The target was a DUF3243 domain-containing protein from Bacilli, possibly a single domain of it, with this sequence: MGLLQNWEQWTSFLGKQVSDAKESGMPNKMIEKAAVQIGEYLAKNVDPQNEQERVLSDLWSVAEKDEKQAIASCIMKLVQNKPQH

The starting design was a 94-residue minibinder: MVEEIEDGLAELLTQIIALKVEIANAPSSAKALAHARSKLEYSRRKLKELRELIKKEEDEYERRMFERMAEQMARDLEEIRRRIEELERRAREQ

Structure prediction before any mutation:
């Protein structure tokens, strides 16, 4: 899966998804709910392709619900603060 | 009603992003394309149901906000549909 092989490509893709959702008017709370659901989808269906994804996958595997929400929130902030090149 | 629409739209965004991930590497197997097609059709049905709920929202500001979100999702699903059709065409030519 090409989007997940490179951490920069993956975070750029996520940043675009967050940006597009915000432009359509979606509140952050709705985007965060989707982010948690995407995390669950990836944990179930996609193996990590790099060390960054491996660390996140390991954290996710032991995280409680509120901790998963915190991880997703941090990822949203991270991808919004990156230049989209 | 607002909470139901919000929850449904968040779930649909999740489905759309997952579909984008699944088709990003141009899958060519019939099994992978059939799964993507099935998820697309489910997502289109969900959007139709949400649009019916959105029509019933009495607050004009909230209704217009949800309509903009649904319109963007409709555009995303149409782009995904076109990509899946192209991938299906390529697979048949092999």
């Amino acid at each position: 899966m090409g989007l997940l092989q490179n951490w920069e490509q993956w975070t750029s893709f996520l940043g675009k998804q967050v940006s597009d959702a915000k432009e359509s008017g979606m509140p952050n709370k709705m985007i965060e709910k989707a982010a948690v659901q995407i995390g669950e989808y990836l944990a179930k269906n996609v193996d990590p392709q790099n060390e960054q994804e491996r660390v996140l996958s390991d954290l996710w595997s032991v995280a409680e619900k509120d901790e998963k929400q915190a991880i997703a929130s941090c990822i949203m902030k991270l991808v919004q603060n990156k230049p989209q090149h | 009603m607002v909470e139901e629409i919000e929850d449904g739209l968040a779930e649909l965004l999740t489905q759309i992003i997952a579909l984008k991930v699944e088709i990003a590497n141009a899958p060519s197997s019939a099994k992978a394309l059939a799964h993507a097609r099935s998820k697309l059709e489910y997502s289109r049905r969900k959007l139709k149901e949400l649009r019916e709920l959105i029509k019933k929202e009495e607050d004009e500001y909230e209704r217009r906000m949800f309509e903009r979100m649904a319109e963007q999702m409709a555009r995303d699903l149409e782009e995904i549909r076109r990509r899946i059709e192209e991938l299906e065409r390529r697979a048949r030519e092999q």

The site was largely helical. The binder's first helix ran from the target's Met26 and Met30, past Lys33, Ala34, Gln37 and Ile38, to the aromatic side chains of Trp10, Phe13 and Tyr41, and ended beside the target's N-terminus. Its third helix met the target around Ser24 and Gly25. All the structures and binding outcomes here were computed, and none was measured.

Each mutant was built on the best design up to that point, the parent sequence, and compared with it.

## Mutant 1: positions 7, 9, 21 and 24

D7E/L9V/V21A/A24S was a far poorer predicted binder. The binder's Val21 had rested against the target's Trp10 and Phe13, whereas alanine only grazed target Leu3. Elsewhere, Glu7 kept the salt bridge to the target's Lys33, Val9 reached its Met26 as well as Met30, and Ser24 added a hydrogen bond to its Leu3 backbone. Uncovering the aromatic rings was the likeliest cost, though the four changes were not separated.

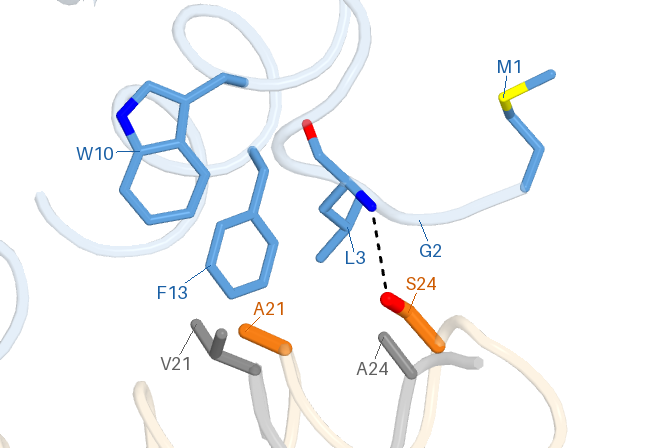
V21A and A24S near the target's Leu3, Trp10 and Phe13, with old side chains in gray, new ones in orange and target residues in blue. The close-ups each come from a single predicted structure, whose polar contacts are dashed; the description keeps to bonds found in a majority of the models.

## Mutant 2: positions 17 and 65

I17V/M65G was predicted to be advantageous, and it became the parent sequence. Valine, one carbon smaller than isoleucine, kept the same contacts with the target's Phe13, Gln17 and Ile38. On the third helix, glycine gave up methionine's faint contact with target Ser24 and Gly25. The contacts did not explain the gain, and either change could have supplied it.

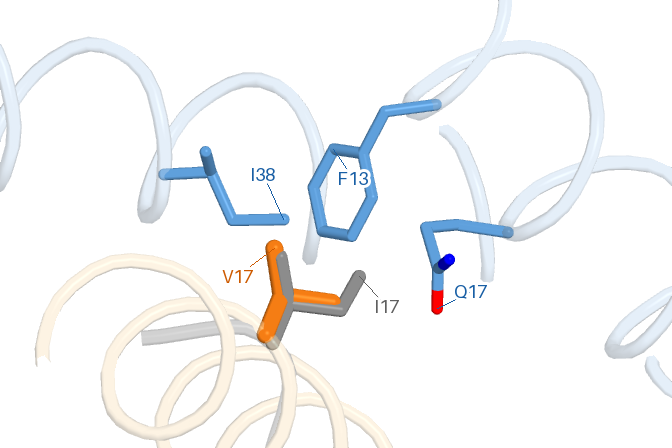
I17V beside the target's Phe13, Gln17 and Ile38.

## Mutant 3: position 73

M73Y was predicted to be very damaging. Like the methionine before it, tyrosine only brushed the target's Met26. However, the binder's Leu13, Val17 and Val21 lost contact with the target's Met26, Gln17 and Phe13, respectively. A bulky, rigid ring on the third helix may have disturbed how the first helix sat.

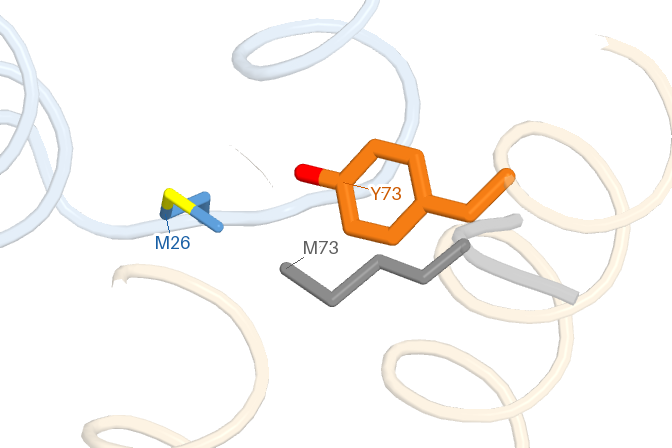
M73Y near the target's Met26.

## Mutant 4: positions 6 and 11

The pair E6L/E11Q made a much poorer predicted binder. Leu6 kept glutamate's contact with the target's Met30 and added Pro27, while position 11 stayed at the fringe of target Gln37. But the binder's Leu9 and Met69 both came away from Met30, and its Ala10 left the target's Lys33. Removing two negative charges may have shifted this end of the interface, at a cost that the new hydrophobic contact did not repay.

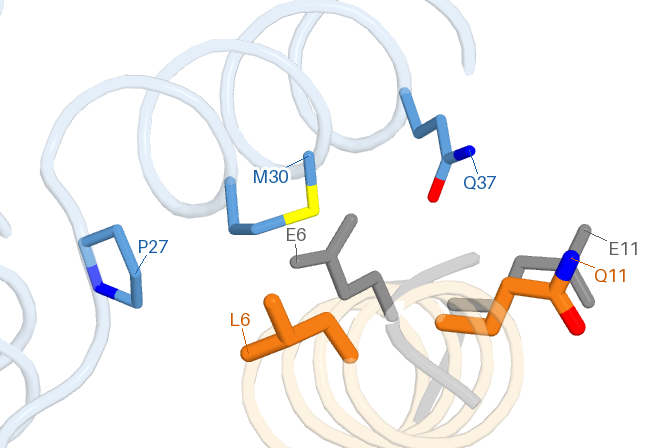
E6L and E11Q with the target's Pro27, Met30 and Gln37.

## Mutant 5: position 18

On its own, A18T was predicted to be helpful, so it joined the parent sequence. Alanine and threonine both lay against the target's Tyr41. With no new partner to explain the gain, one reasonable inference was that the larger, branched side chain filled the space beside the ring more snugly.

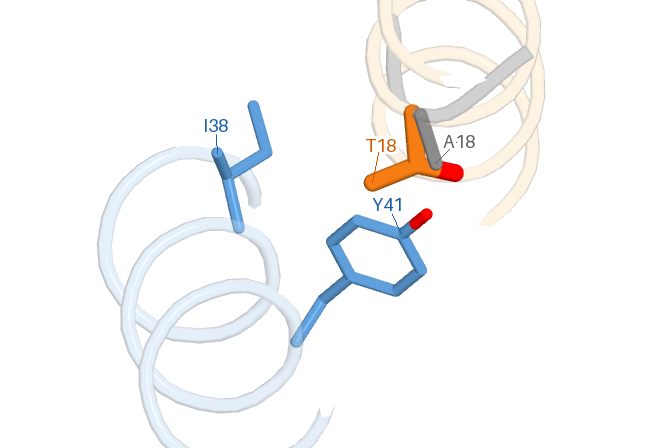
A18T beside the target's Ile38 and Tyr41.

## Mutant 6: positions 6, 22, 25 and 39

E6I/E22L/N25M/K39W was predicted to be very harmful. The binder's Glu22 had leaned on the target's Tyr41 and hydrogen-bonded to it. Leucine, whose side chain cannot form that bond, made no lasting target contact. Nor did Met25, where asparagine had touched target Met1. Ile6 stayed on the target's Met30, and Trp39 on the second helix moved against Tyr41. The lost hydrogen bond was one plausible cause among several.

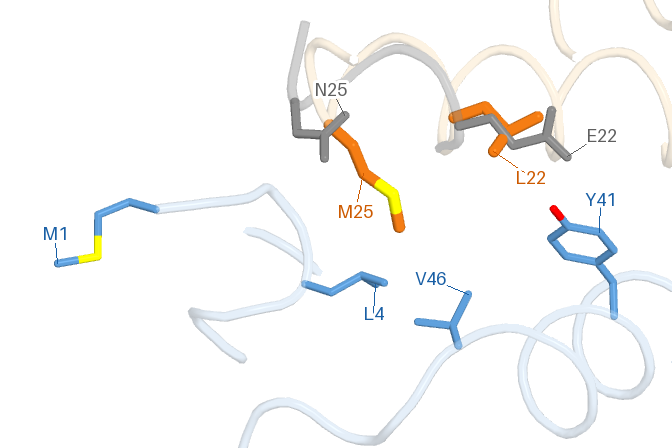
N25M and E22L near the target's Met1, Leu4, Tyr41 and Val46.

## Mutant 7: position 10

A10Y was predicted to be tolerated, with no clear gain, and the parent sequence stood. Alanine had touched only the target's Lys33, while tyrosine spread across Met30, Lys33, Ala34 and Gln37. Meanwhile, the binder's Asp7 lost its salt bridge to Lys33. There was evidently room for a large side chain here, but wider contact did not by itself improve the prediction.

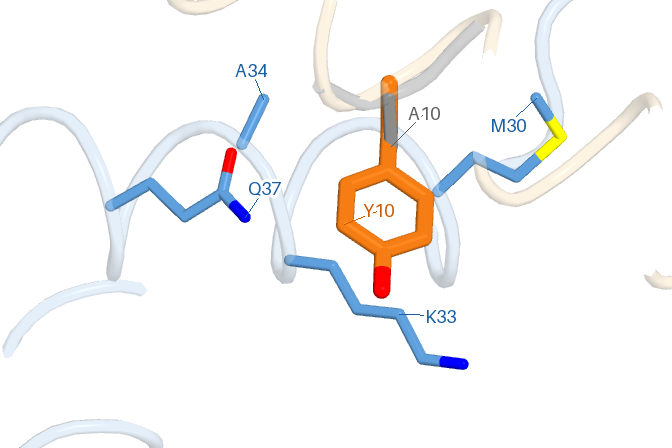
A10Y against the target's Met30, Lys33, Ala34 and Gln37.

## Mutant 8: position 22

E22D was predicted to be harmless, though not enough of a help to be kept. The shorter aspartate no longer lay against the target's Tyr41 but preserved the hydrogen bond, and the binder's Lys39 formed another to the same tyrosine. Set beside the earlier leucine, this suggested that a hydrogen-bond acceptor mattered more than side-chain length.

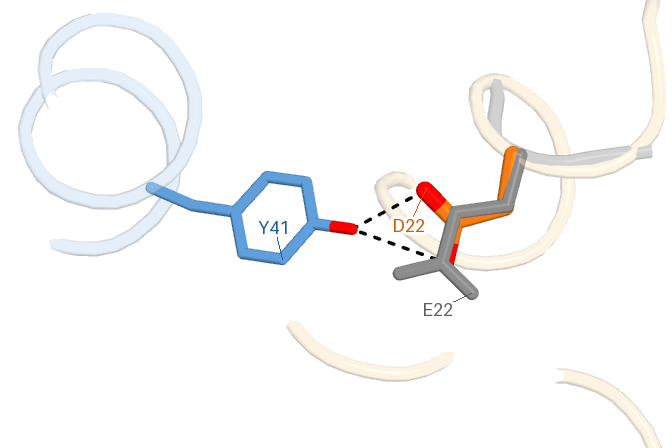
E22D next to the target's Tyr41.

## Mutant 9: positions 7, 10, 17 and 22

Combining D7N/A10R/V17F/E22D gave a poorer predicted binder. Asn7 lost the salt bridge to the target's Lys33, Arg10 spread along that same helix and hydrogen-bonded to Gln37, and Asp22 held on to target Tyr41. Phe17 added the target's Trp10 and Leu14 to valine's partners. Yet the binder's Leu9 left target Met30, and its Thr14 lost a hydrogen bond to the backbone of target Ala34. The larger side chains may have pried the helices apart, or arginine may have sat badly beside the like-charged Lys33.

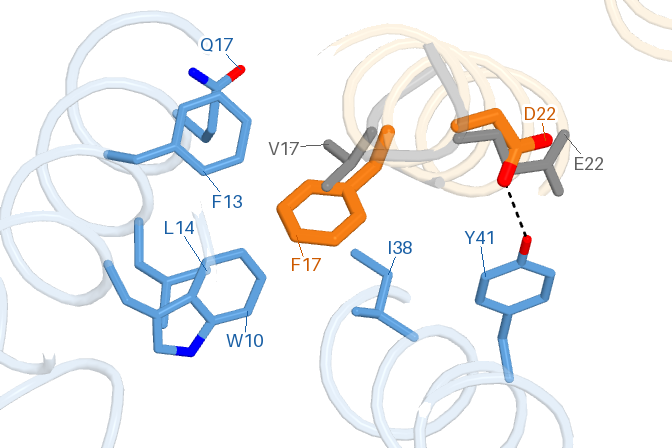
V17F and E22D with the target's Trp10, Phe13, Leu14, Gln17, Ile38 and Tyr41.

## Mutant 10: positions 10, 14, 18 and 25

A10V/T14V/T18I/N25L was about as good a predicted binder as the parent sequence, which stayed in place. Val10 extended alanine's reach to the target's Met30 and Ala34. Val14 still fitted against target Gln37 and Ile38 but, lacking a hydroxyl, gave up threonine's hydrogen bonds to Gln37 and the Ala34 backbone. Ile18 remained on the target's Tyr41, and Leu25 traded contact with Met1 for a light touch on Leu4 and Val46. Hydrophobic gains may have balanced polar losses.

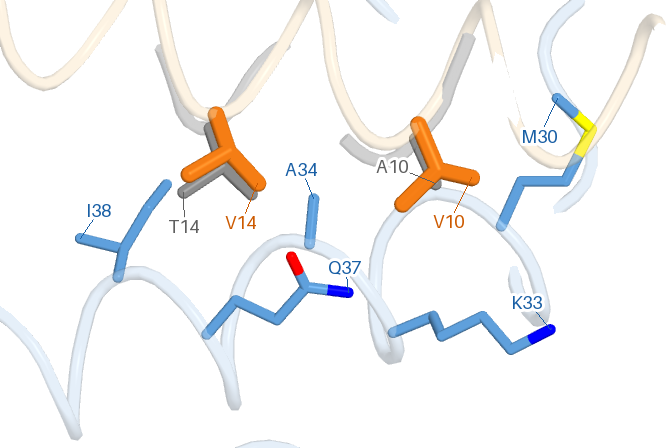
T14V and A10V along the target's Met30, Lys33, Ala34, Gln37 and Ile38.

## Mutant 11: positions 13 and 72

L13V/Q72L was predicted to be harmful. Val13 still met the target's Met26 and Ala34, and Leu72 still met its Ser24, so the contacts offered no clear explanation. Valine may have filled leucine's space less well, or a hydrophobic residue at 72 may have suited the polar serine poorly.

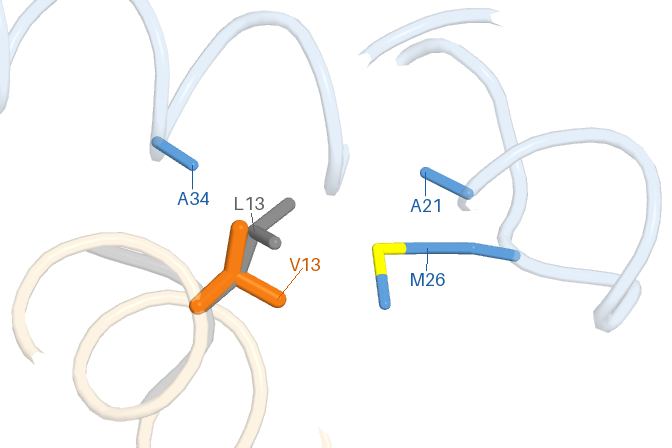
L13V near the target's Ala21, Met26 and Ala34.

## Mutant 12: positions 14, 17, 18 and 83

A far poorer predicted binder came from T14I/V17I/T18A/R83E. Ile14 stayed against the target but lost threonine's hydrogen bonds to Ala34 and Gln37. Positions 17 and 18 returned to their starting residues with the same partners, and position 83 had no stable target contact before or after. The binder's Ala10 also slipped off target Lys33, and its Glu22 stopped leaning on target Tyr41. Since the valine mutant had tolerated losing the same hydrogen bonds, extra bulk at 14 or the two reversions seemed likelier causes.

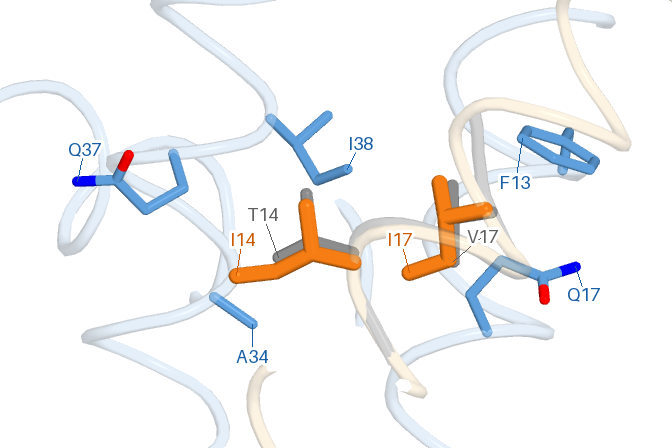
T14I and V17I with the target's Phe13, Gln17, Ala34, Gln37 and Ile38.

## Mutant 13: positions 17 and 65

V17Y/G65L was predicted to be highly damaging. Tyr17 kept the target's Gln17 and Ile38 but lost Phe13, and the binder's Val21 came away from target Trp10. Leu65 settled on the target's Gly25, while the binder's Met69 moved from there to Pro27. Both changes added bulk where the parent sequence was compact, so crowding at either position could have been responsible.

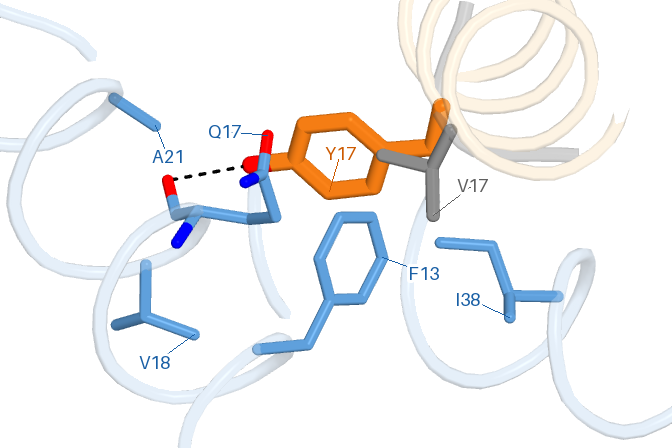
V17Y among the target's Phe13, Gln17, Val18, Ala21 and Ile38.

## Mutant 14: positions 7, 9, 13 and 20

With D7E/L9M/L13M/K20V, the design was a much poorer predicted binder. Glu7 kept the salt bridge to the target's Lys33. Met13 reached beyond leucine's partners to the target's Gln17, Ala21 and Ile31, but Met9 left its Met30 and only skimmed Met26. Val20 stayed on target Phe13 without lysine's hydrogen bond to Gln17. The flexible methionines may have fitted less well than the leucines, though no change was isolated.

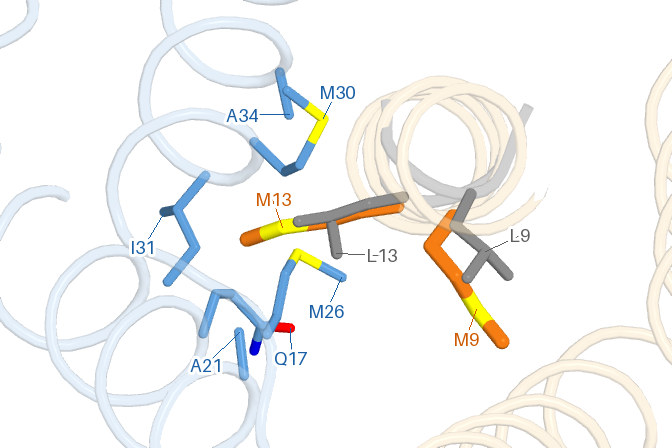
L13M and L9M with the target's Gln17, Ala21, Met26, Met30, Ile31 and Ala34.

## Mutant 15: position 68

R68A was predicted to be harmless and was not carried forward. Arginine and alanine alike made only glancing contact with the target's Ser24, so the long, charged side chain apparently contributed little at this edge.

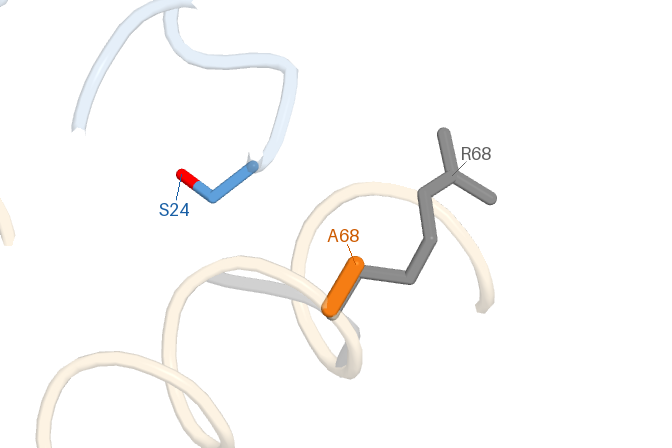
R68A near the target's Ser24.

## Mutant 16: positions 10, 22, 25 and 72

A10V/E22D/N25L/Q72S was a better predicted binder and became the parent sequence. Val10 covered the target's Met30, Lys33 and Ala34, where alanine had met only Lys33. Asp22 both touched and hydrogen-bonded to target Tyr41. Leu25 exchanged the target's Met1 for Leu4 and Val46, a natural hydrophobic match, and Ser72 drew back from target Ser24. The binder's Thr18 also gained target Ile38, while its Asp7 salt bridge and the hydrogen bond from Thr14 to the target backbone disappeared.

Better hydrophobic fit may have outweighed those losses. Still, A10V and N25L had already appeared together in a neutral mutant, and E22D alone had been neutral, so the credit belonged to the combination.

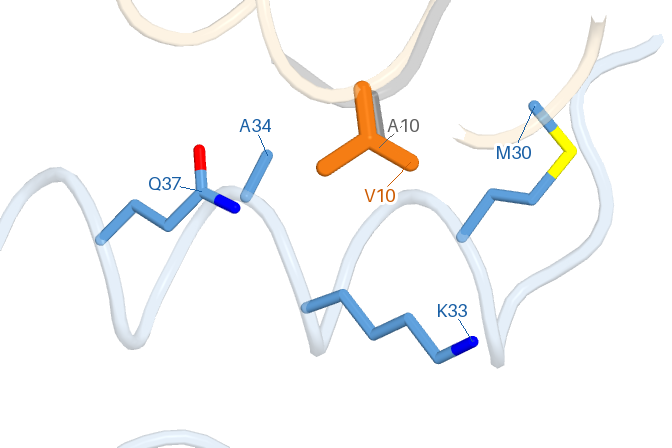
A10V against the target's Met30, Lys33, Ala34 and Gln37.

## Mutant 17: position 11

E11D was predicted to be tolerated, leaving the parent sequence unchanged. Both acids sat at the margin of the target's Gln37, which probably made their length unimportant. The binder's Thr18 lost its contact with target Ile38 at no evident cost.

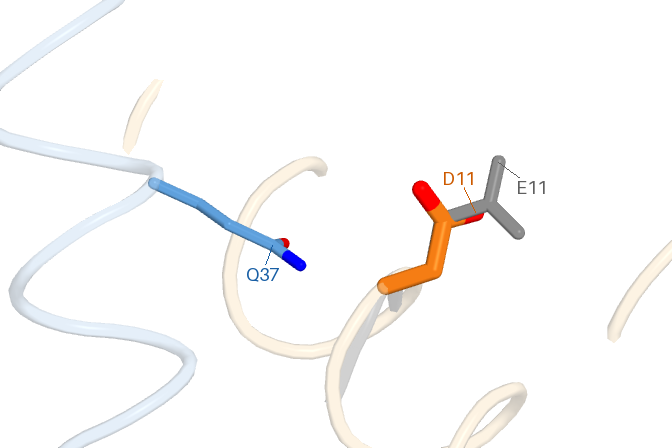
E11D near the target's Gln37.

## Mutant 18: position 20

K20Q was neither a better nor a poorer predicted binder, and it was not kept. Glutamine stayed against the target's Phe13 but lost lysine's hydrogen bond to Gln17. The binder's Thr18 and Val21 also left target Ile38 and Phe13, respectively. Neither the charge nor the hydrogen bond at position 20 appeared essential.

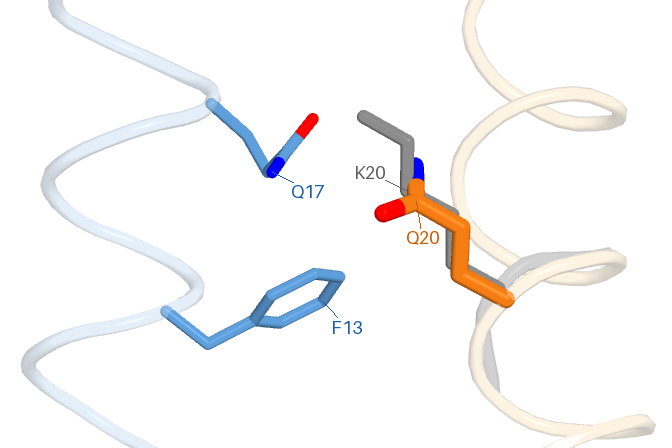
K20Q beside the target's Phe13 and Gln17.

## What the target favored

The best design was mutant 16, a far better predicted binder than the start, with a confidently modelled interface. It carried A10V/I17V/A18T/E22D/N25L/M65G/Q72S.

Its sequence was: MVEEIEDGLVELLTQIVTLKVDIALAPSSAKALAHARSKLEYSRRKLKELRELIKKEEDEYERRGFERMAESMARDLEEIRRRIEELERRAREQ

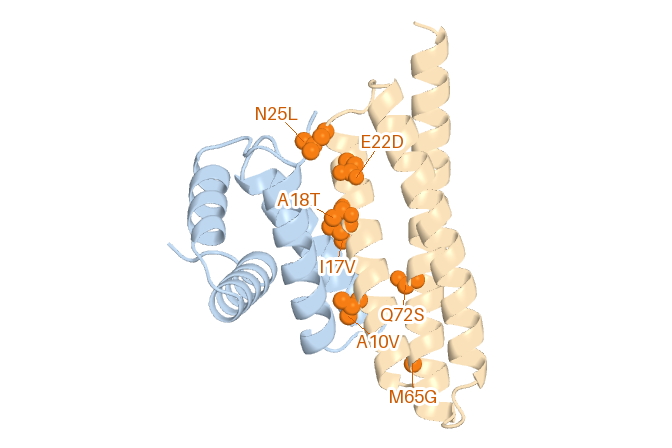
The final complex, with the target in pale blue, the binder in pale orange and side chains that differ from the start as orange spheres.

The predictions favored a first helix lined with modestly sized hydrophobic side chains. The binder's Leu9, Val10 and Leu13 covered the target's Met26, Met30 and Ala34, helped by Met69 from the third helix. Its Val17 and Val21 fitted the patch formed by the target's Trp10, Phe13 and Ile38, and its Leu25 met target Leu4 and Val46. Small polar residues completed the binder's face: Thr14 hydrogen-bonded to the target's Gln37, Thr18 lay against its Tyr41, and an acid at 22 hydrogen-bonded to that tyrosine. Binder positions 10, 11, 20 and 68 each accepted a substitution with little predicted effect.

The clearest thing to avoid was tyrosine at binder position 73. The predictions also went against every mutant that enlarged Val17, replaced Leu9 or Leu13, shrank Val21, or put a hydrophobic residue at 6 or 22, although all of these came with other changes. Overall, they favored a compact, close fit over larger side chains that simply touched more of the target.